Target, a DUF1617 family protein from Shouchella clausii: MQVKIKYAYLNATADLFYQMPARGKRSRHLVRVIKVIDERLKLIDEQKMELIKEHSHLNEDGEPKVIKTEDGEHFDIKDLEAFKKDIDELMNESLVIDGGDYEETLLTVKDILLNTDREFQGKEAVLYNYLCEQFEQC

Starting nanobody, numbered sequentially along the chain: QVQLVESGGGLVQAGGSLRLSCAASGFTDLSLVRYWYRQAPGKEREWVAAIRGIRGLTEYADSVKGRFTISRDNAKNTVYLQMNSLKPEDTAVYYCYVFRSGGYWGQGTQVTVSA

Predicted starting complex, target first:
Amino acid sequence: MQVKIKYAYLNATADLFYQMPARGKRSRHLVRVIKVIDERLKLIDEQKMELIKEHSHLNEDGEPKVIKTEDGEHFDIKDLEAFKKDIDELMNESLVIDGGDYEETLLTVKDILLNTDREFQGKEAVLYNYLCEQFEQC
Amino acid sequence: QVQLVESGGGLVQAGGSLRLSCAASGFTDLSLVRYWYRQAPGKEREWVAAIRGIRGLTEYADSVKGRFTISRDNAKNTVYLQMNSLKPEDTAVYYCYVFRSGGYWGQGTQVTVSA
Repeated sequence: MQVKIKYAYLNATADLFYQMPARGKRSRHLVRVIKVIDERLKLIDEQKMELIKEHSHLNEDGEPKVIKTEDGEHFDIKDLEAFKKDIDELMNESLVIDGGDYEETLLTVKDILLNTDREFQGKEAVLYNYLCEQFEQC
Repeated sequence: QVQLVESGGGLVQAGGSLRLSCAASGFTDLSLVRYWYRQAPGKEREWVAAIRGIRGLTEYADSVKGRFTISRDNAKNTVYLQMNSLKPEDTAVYYCYVFRSGGYWGQGTQVTVSA
């Protein structure tokens, strides 16, 4: 069993799983998936900062230059469209959770998702449908 | 228009406490990570703390763990940094930051810790 989740959805997915009511084994398995997601989010944050460094004018110390405006400071991005393209490319990558040690965990979370009576609307309903598709393809 | 405004800095004796605030406007998305950074004179800006998501996931630099607490009030779109057991090496300008379209910084608030 293998589940793929786009980086762009990882934070909202962890929040959705955090809010799911569960007890015992089901709660432990939700937390395990949340931890896998949170570990990847930390790495993604580091990768975003590397993209900022690549796309920014640098100061004398080799760090991204910060410029002052009337509203505060921000990074001096050389080419905003190129930067946005690289950020979009990163955020369209996927976390892949392979079965193996996670096989039972993924099956438990799939059962929780597909059998919940929780109501979803708006962006959260779109996310829920996406997650159901990702878990059903496995 | 994203705006970040820090406040609450000042002069305090070692062992003292301060609470910083960062009021934000131009976004309400909880998926955006809210950061505190600091910059001592002649040094690079360094990360201090972060908070994200409805679950309120927090992270801290090792140098501040157990002494600093990040929190937020979503109704006010404001993030706080409670700083306890302050040391002279905590002296810096403290900035809040959000990653959106290359990132936005506030103007900073000075924290000075005297021996």

Every gain, loss and neutral effect reported here, like every structure, was a computational estimate rather than a measurement.

Mutant p.Arg52Lys; predicted target binding greatly diminished. In CDR2 of the binder, Arg52 had formed a salt bridge with target Asp45 while lying against Leu41 on the same helix. Lysine kept the salt bridge but lost the leucine contact. Positive charge alone was evidently insufficient, perhaps because arginine's broad, flat guanidinium group could cover a nonpolar surface as it paired with the acid.

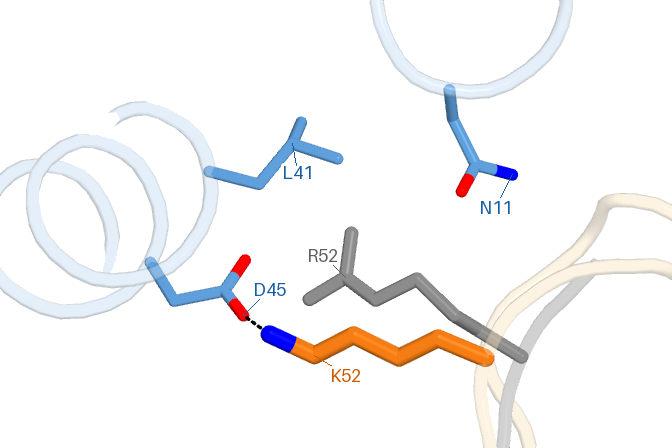
Binder p.Arg52Lys near target Asn11, Leu41 and Asp45, with the old side chain gray, the new one orange and target residues blue. Here and below, any dashes link polar atoms that lie close in one sampled model; the text counts only contacts that most of the models share.

When it came to p.Arg52Ile, predicted binding got much worse. Isoleucine was hydrophobic enough to suit target Leu41, but it was short and had no charge to offer Asp45. The complex could not be modelled reliably, so its contacts remained unknown.

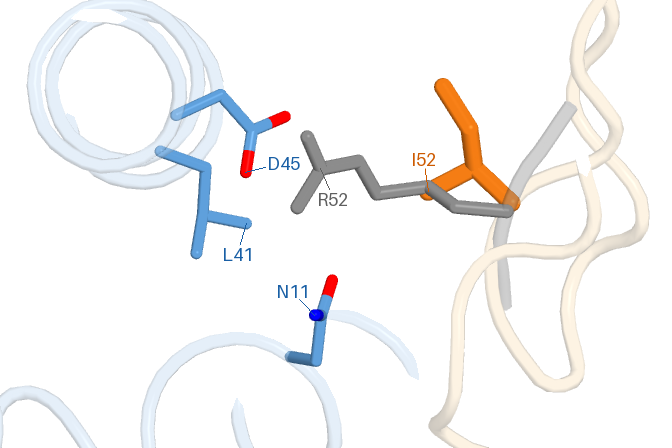
Binder p.Arg52Ile, shown with target Asn11, Leu41 and Asp45.

With p.Leu30Lys swapped in, the nanobody was predicted to bind about as well as the running best. Neither leucine nor lysine at this CDR1 position made a lasting contact with the target, which probably explained why such a different side chain was tolerated. The starting sequence was retained.

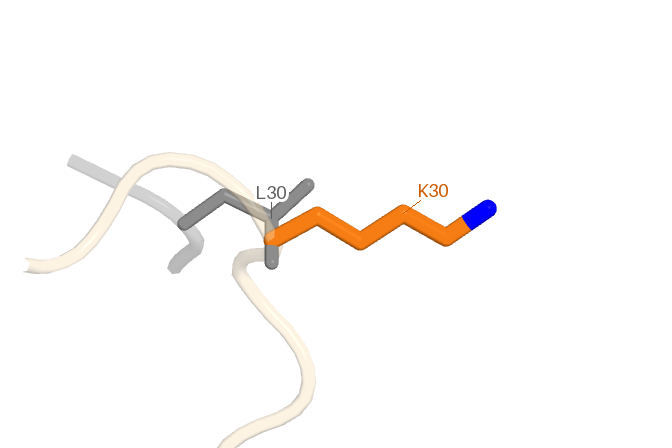
Binder p.Leu30Lys, with no target residue near enough to be drawn.

The p.Gly103Ser mutation appeared to impair binding in the prediction. Gly103, in CDR3, had only grazed target His74 and Phe75, whereas serine made a backbone hydrogen bond to His74. That gain did not explain the decline. Possibly the loop needed a backbone shape that glycine adopted more easily.

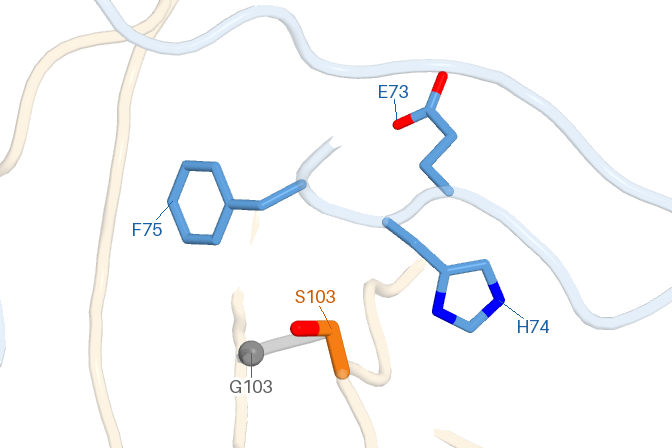
Binder p.Gly103Ser beside target Glu73, His74 and Phe75.

Mutant p.Phe99Asp; computed target binding diminished. The CDR3 phenylalanine had nestled among target Lys48, Ile52, Phe83 and Ile87, a largely hydrophobic patch. Aspartate gave up that packing for a salt bridge with Lys48. The charge pair apparently could not make up for leaving the nonpolar side chains uncovered.

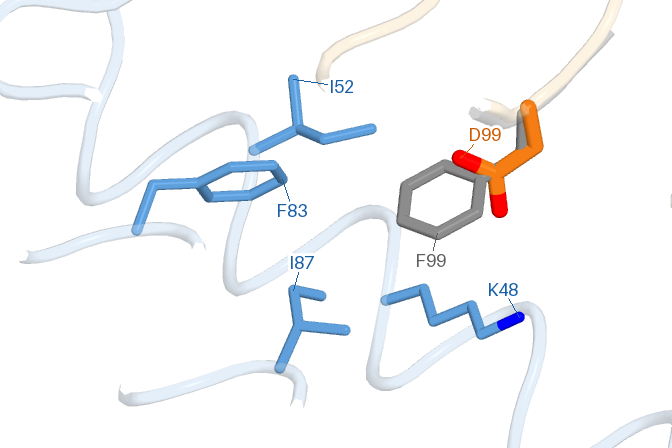
Binder p.Phe99Asp among target Lys48, Ile52, Phe83 and Ile87.

As for p.Leu57Ala, predicted binding got better. In CDR2, leucine had pressed against target Asp38, while alanine hardly reached it. Binder Glu59 also stopped packing against target Lys42, though their salt bridge survived. A bulky hydrocarbon may have been a poor neighbor for Asp38, a charged group already paired with binder Arg55. This mutant became the running best.

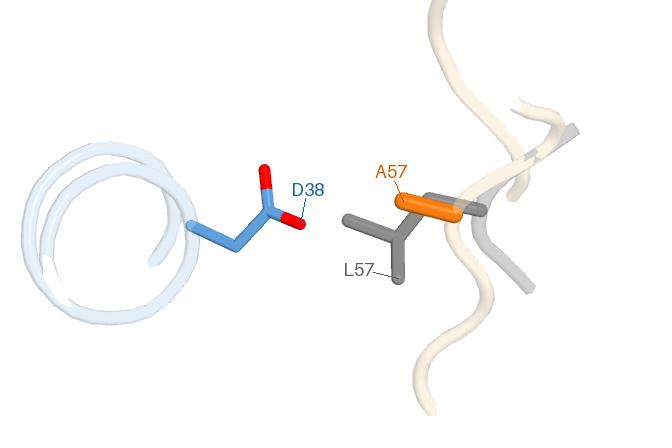
Binder p.Leu57Ala next to target Asp38.

Swapping in p.Arg52Val left a far weaker predicted binder. Valine merely brushed target Asn11, and both the Asp45 salt bridge and the Leu41 packing were gone. Like isoleucine, it seemed to lack the reach and charge that this site required.

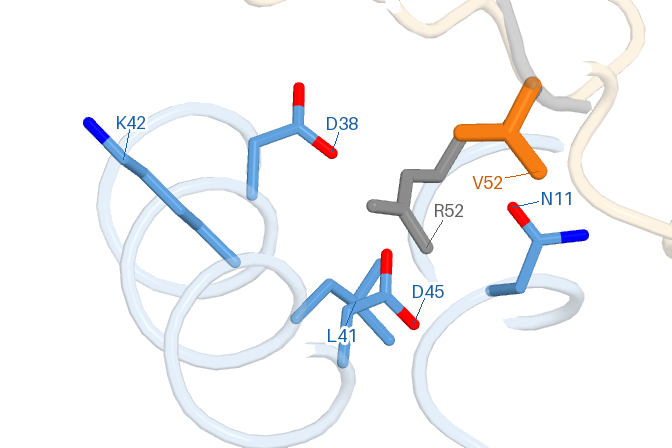
Binder p.Arg52Val with target Asn11, Asp38, Leu41, Lys42 and Asp45.

The p.Ala57Gly mutation appeared to impair modelled binding severely. The faint contact with target Asp38 vanished, and the effects spread. Binder Arg45 and Glu59 lost their salt bridges to target Glu73 and Lys42, respectively, and binder Trp105 came off the Glu73 side chain. New packing of binder Trp47 on target Lys42 and binder Tyr104 on target Asp71 did not compensate. Alanine may have been small enough to avoid crowding while still restraining a backbone that glycine left too flexible.

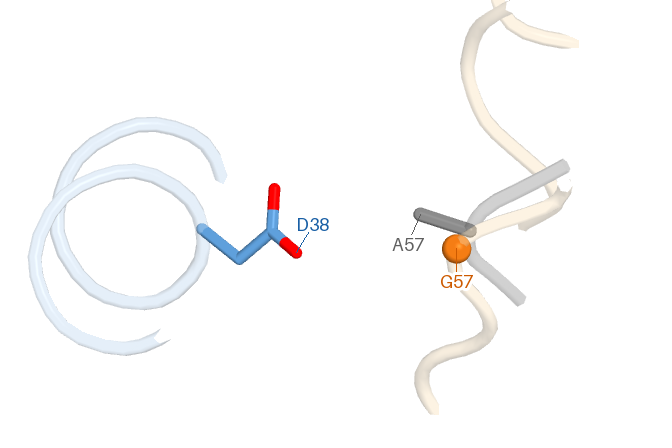
Binder p.Ala57Gly beside target Asp38.

Mutant p.Phe99His; predicted target binding diminished. Histidine stayed against target Ile52 but no longer packed with Lys48, Phe83 or Ile87. Elsewhere, binder Gln1 settled against target Asp71, and binder Ser31 gained a backbone hydrogen bond to target Asn11. An aromatic ring as such did not suffice, presumably because this one was too small and polar for the patch.

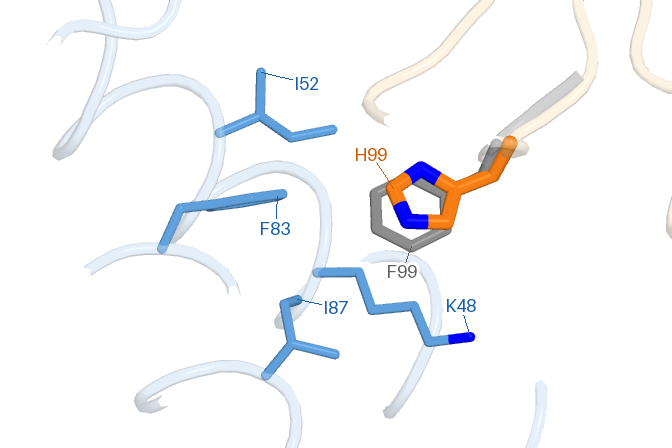
Binder p.Phe99His among target Lys48, Ile52, Phe83 and Ile87.

When it came to p.Glu59Val, computed binding got much worse. The CDR2 glutamate had formed a salt bridge with target Lys42, which valine could only lean against. The hydrogen bond between binder Ser31 and target Asn11 appeared here too. The result suggested that the lysine was better served by an acidic partner than by a nonpolar one.

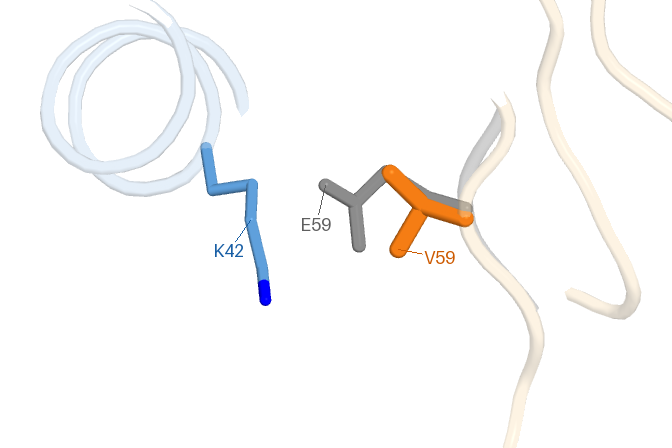
Binder p.Glu59Val facing target Lys42.

With p.Ser31Gly/p.Gly53Lys swapped in, the nanobody ended up a much weaker binder in the prediction. Ser31 in CDR1 had lightly touched target Asn11, and Gly53 in CDR2 had skimmed Asn11 and Asp15. Neither replacement held a contact. Binder Leu32 and Tyr37 gained packing on target Asn11 and Met49, respectively, but binder Ile54 and Arg55 lost their backbone hydrogen bonds to target Asp15. A distorted CDR2 tip was a plausible cause, although the two mutations were not tested separately.

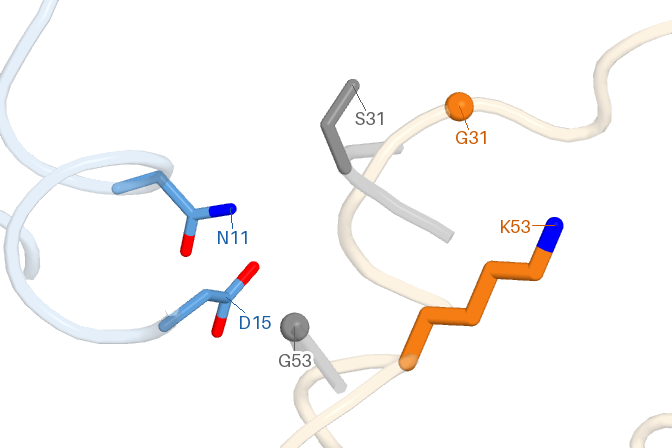
Binder p.Ser31Gly/p.Gly53Lys near target Asn11 and Asp15.

The p.Val33Tyr mutation appeared to impair predicted binding. Valine in CDR1 had scarcely reached target Asp45, whereas tyrosine packed against both Asn11 and Asp45. Binder Tyr37 also met target Met49, but the salt bridge from binder Glu59 to target Lys42 was lost. The large ring may have crowded this polar area and shifted the fit.

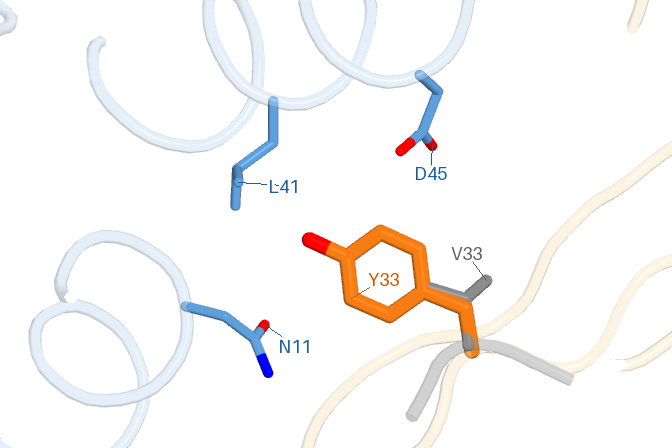
Binder p.Val33Tyr with target Asn11, Leu41 and Asp45.

Mutant p.Tyr97Ile/p.Tyr104Asn; modelled target binding greatly diminished. Both positions lay in CDR3. Tyr97 had rested on target Met49 and Phe75, and isoleucine held neither. Tyr104 had grazed target Glu73 and His74, and asparagine grazed only Glu73. Binder Phe99 also slipped off target Lys48 and Phe83, and binder Glu59 lost its salt bridge, while binder Ser31, Tyr37 and Trp47 picked up contacts. The loss of aromatic packing seemed a likely cause, but neither mutation could be singled out.

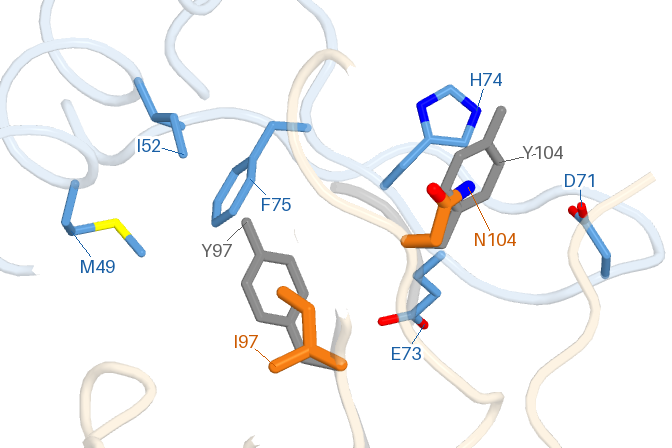
Binder p.Tyr97Ile/p.Tyr104Asn with target Met49, Ile52, Asp71, Glu73, His74 and Phe75.

As for p.Gly102Arg, predicted binding got better. The CDR3 glycine had made only glancing contact with target Ile52, Phe75 and Phe83. Arginine formed a salt bridge with target Asp71 and lay along His74 and Leu80, making use of both its charge and its length. Binder Val2 and Gly103 gained backbone-to-backbone hydrogen bonds with target Asp71 and Phe75, respectively, and binder Tyr104 hydrogen-bonded to Asp71. Target Glu73 lost its salt bridge with binder Arg45 and its packing with binder Trp105, but a closer fit to the target's loop and strand apparently outweighed this. The mutation joined Ala57 in the running best.

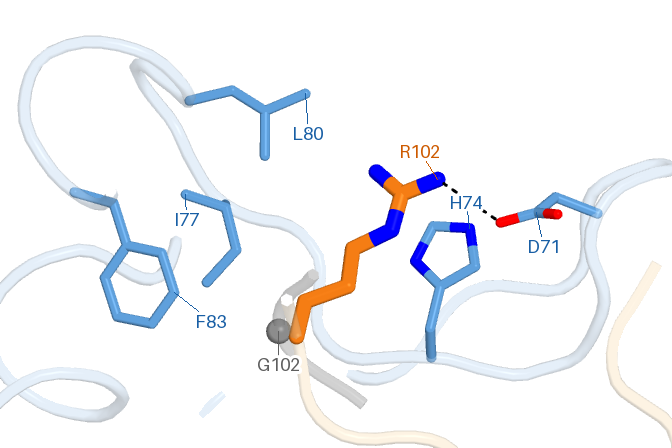
Binder p.Gly102Arg among target Asp71, His74, Ile77, Leu80 and Phe83.

Swapping in p.Leu30Lys/p.Val33Thr gave a stronger predicted binder. Position 30 still had no persistent target contact, and position 33 traded a faint touch on target Asp45 for one on Asn11, so the contacts did not explain the gain. The earlier neutral result for p.Leu30Lys pointed tentatively to threonine, which was similar to valine in size and might have suited the polar surroundings better. It was never tested alone, however. Both mutations were carried forward.

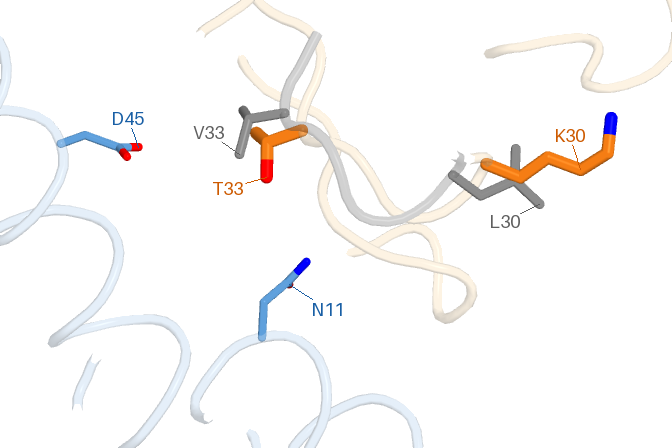
Binder p.Leu30Lys/p.Val33Thr, shown with target Asn11 and Asp45.

The p.Tyr35Ser/p.Tyr104His pair appeared to have little effect on predicted binding. Tyr35 in CDR1 had hydrogen-bonded to and packed against target Asp45, and serine lost that hold. Tyr104 had hydrogen-bonded to target Asp71 and rested on Asp71 and His74, whereas histidine just brushed Glu73. Binder Trp105 gained packing on target Met49. The contacts did not show why so much could be given up, and the running best was unchanged.

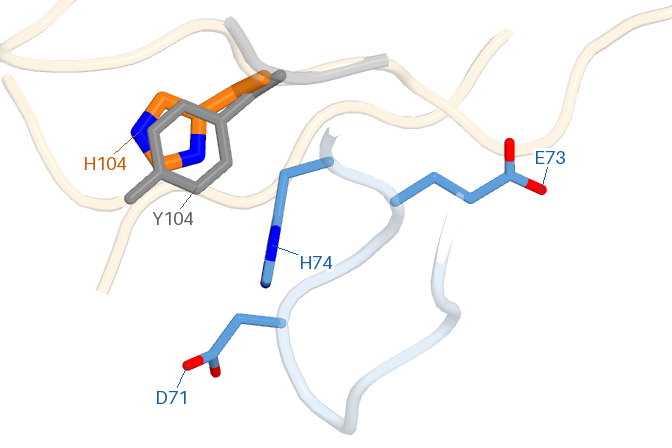
Binder p.Tyr104His near target Asp71, Glu73 and His74.

Mutant p.Arg52Ile, now made on the updated running best; predicted target binding again greatly diminished. Isoleucine only grazed target Asn11 and Leu41, the Asp45 salt bridge was absent, and binder Glu59 no longer packed against target Lys42. The gains made elsewhere had evidently not made this arginine dispensable.

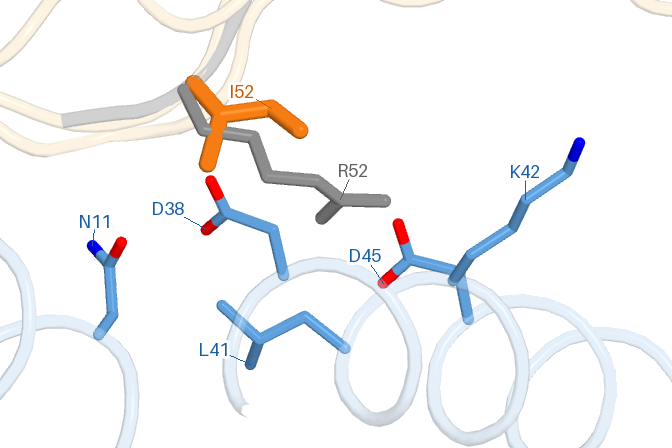
Binder p.Arg52Ile with target Asn11, Asp38, Leu41, Lys42 and Asp45.

When it came to p.Phe99Lys, computed binding got much worse. Lysine kept none of the phenylalanine's packing with target Lys48, Ile52, Phe83 and Ile87. Binder Val2, Glu59 and Tyr97 also lost contacts with target Asp71, Lys42 and Phe75, respectively. Binder Glu44 found a salt bridge with target Lys53, and binder Arg52 a hydrogen bond to the backbone of target Leu41, suggesting a shifted pose. A positive charge was probably ill suited to a hydrophobic patch already bordered by a lysine.

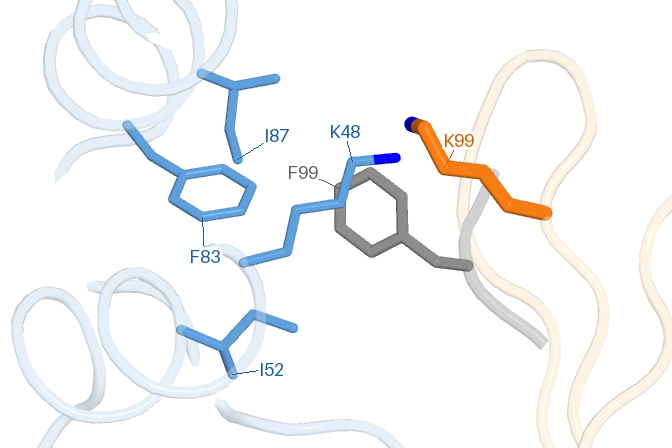
Binder p.Phe99Lys among target Lys48, Ile52, Phe83 and Ile87.

The best design overall carried p.Leu30Lys/p.Val33Thr/p.Leu57Ala/p.Gly102Arg. It was predicted to bind far better than the starting nanobody, and its interface was modelled with confidence.

Final sequence: QVQLVESGGGLVQAGGSLRLSCAASGFTDKSLTRYWYRQAPGKEREWVAAIRGIRGATEYADSVKGRFTISRDNAKNTVYLQMNSLKPEDTAVYYCYVFRSRGYWGQGTQVTVSA

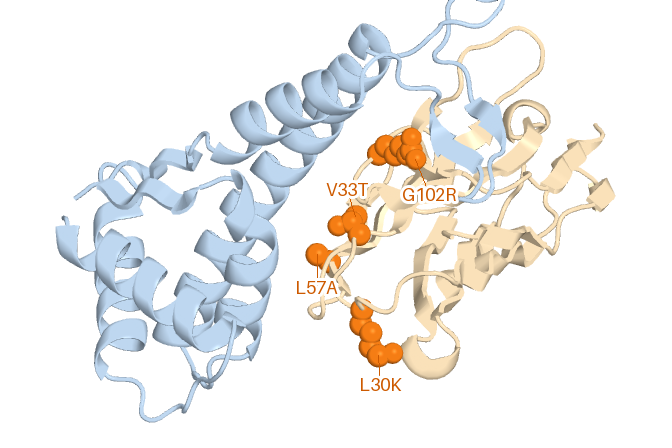
The whole final complex, with the target pale blue, the binder pale orange and the side chains that differ from the start as orange spheres.

Taken together, the predictions favored long arginines against the target's acidic sites. Binder Arg52 paired with target Asp45 while covering Leu41, and lysine, isoleucine and valine all fell far short there. Binder Arg102 similarly combined a salt bridge to target Asp71 with packing on His74 and Leu80. Binder Arg55, never mutated, engaged target Asn11, Asp15 and Asp38. Opposite target Lys42, glutamate at binder position 59 was preferred to valine, although the final model showed packing there rather than a salt bridge.

On the target's nonpolar surfaces, the predictions favored large aromatic side chains: binder Phe99 against target Lys48, Ile52, Phe83 and Ile87, and, less directly tested, binder Tyr97 against target Met49 and Phe75. Small residues did best nearby, with alanine at binder position 57, glycine at 103 and, tentatively, threonine at 33. Binder position 30 tolerated a change on its own, and 35 and 104 did so as a pair. The changes to avoid, by these predictions, were polar or charged residues at binder position 99, a bulky ring at 33, glycine at 57, and probably anything that disturbed the backbone hydrogen bonds between CDR2 and target Asp15.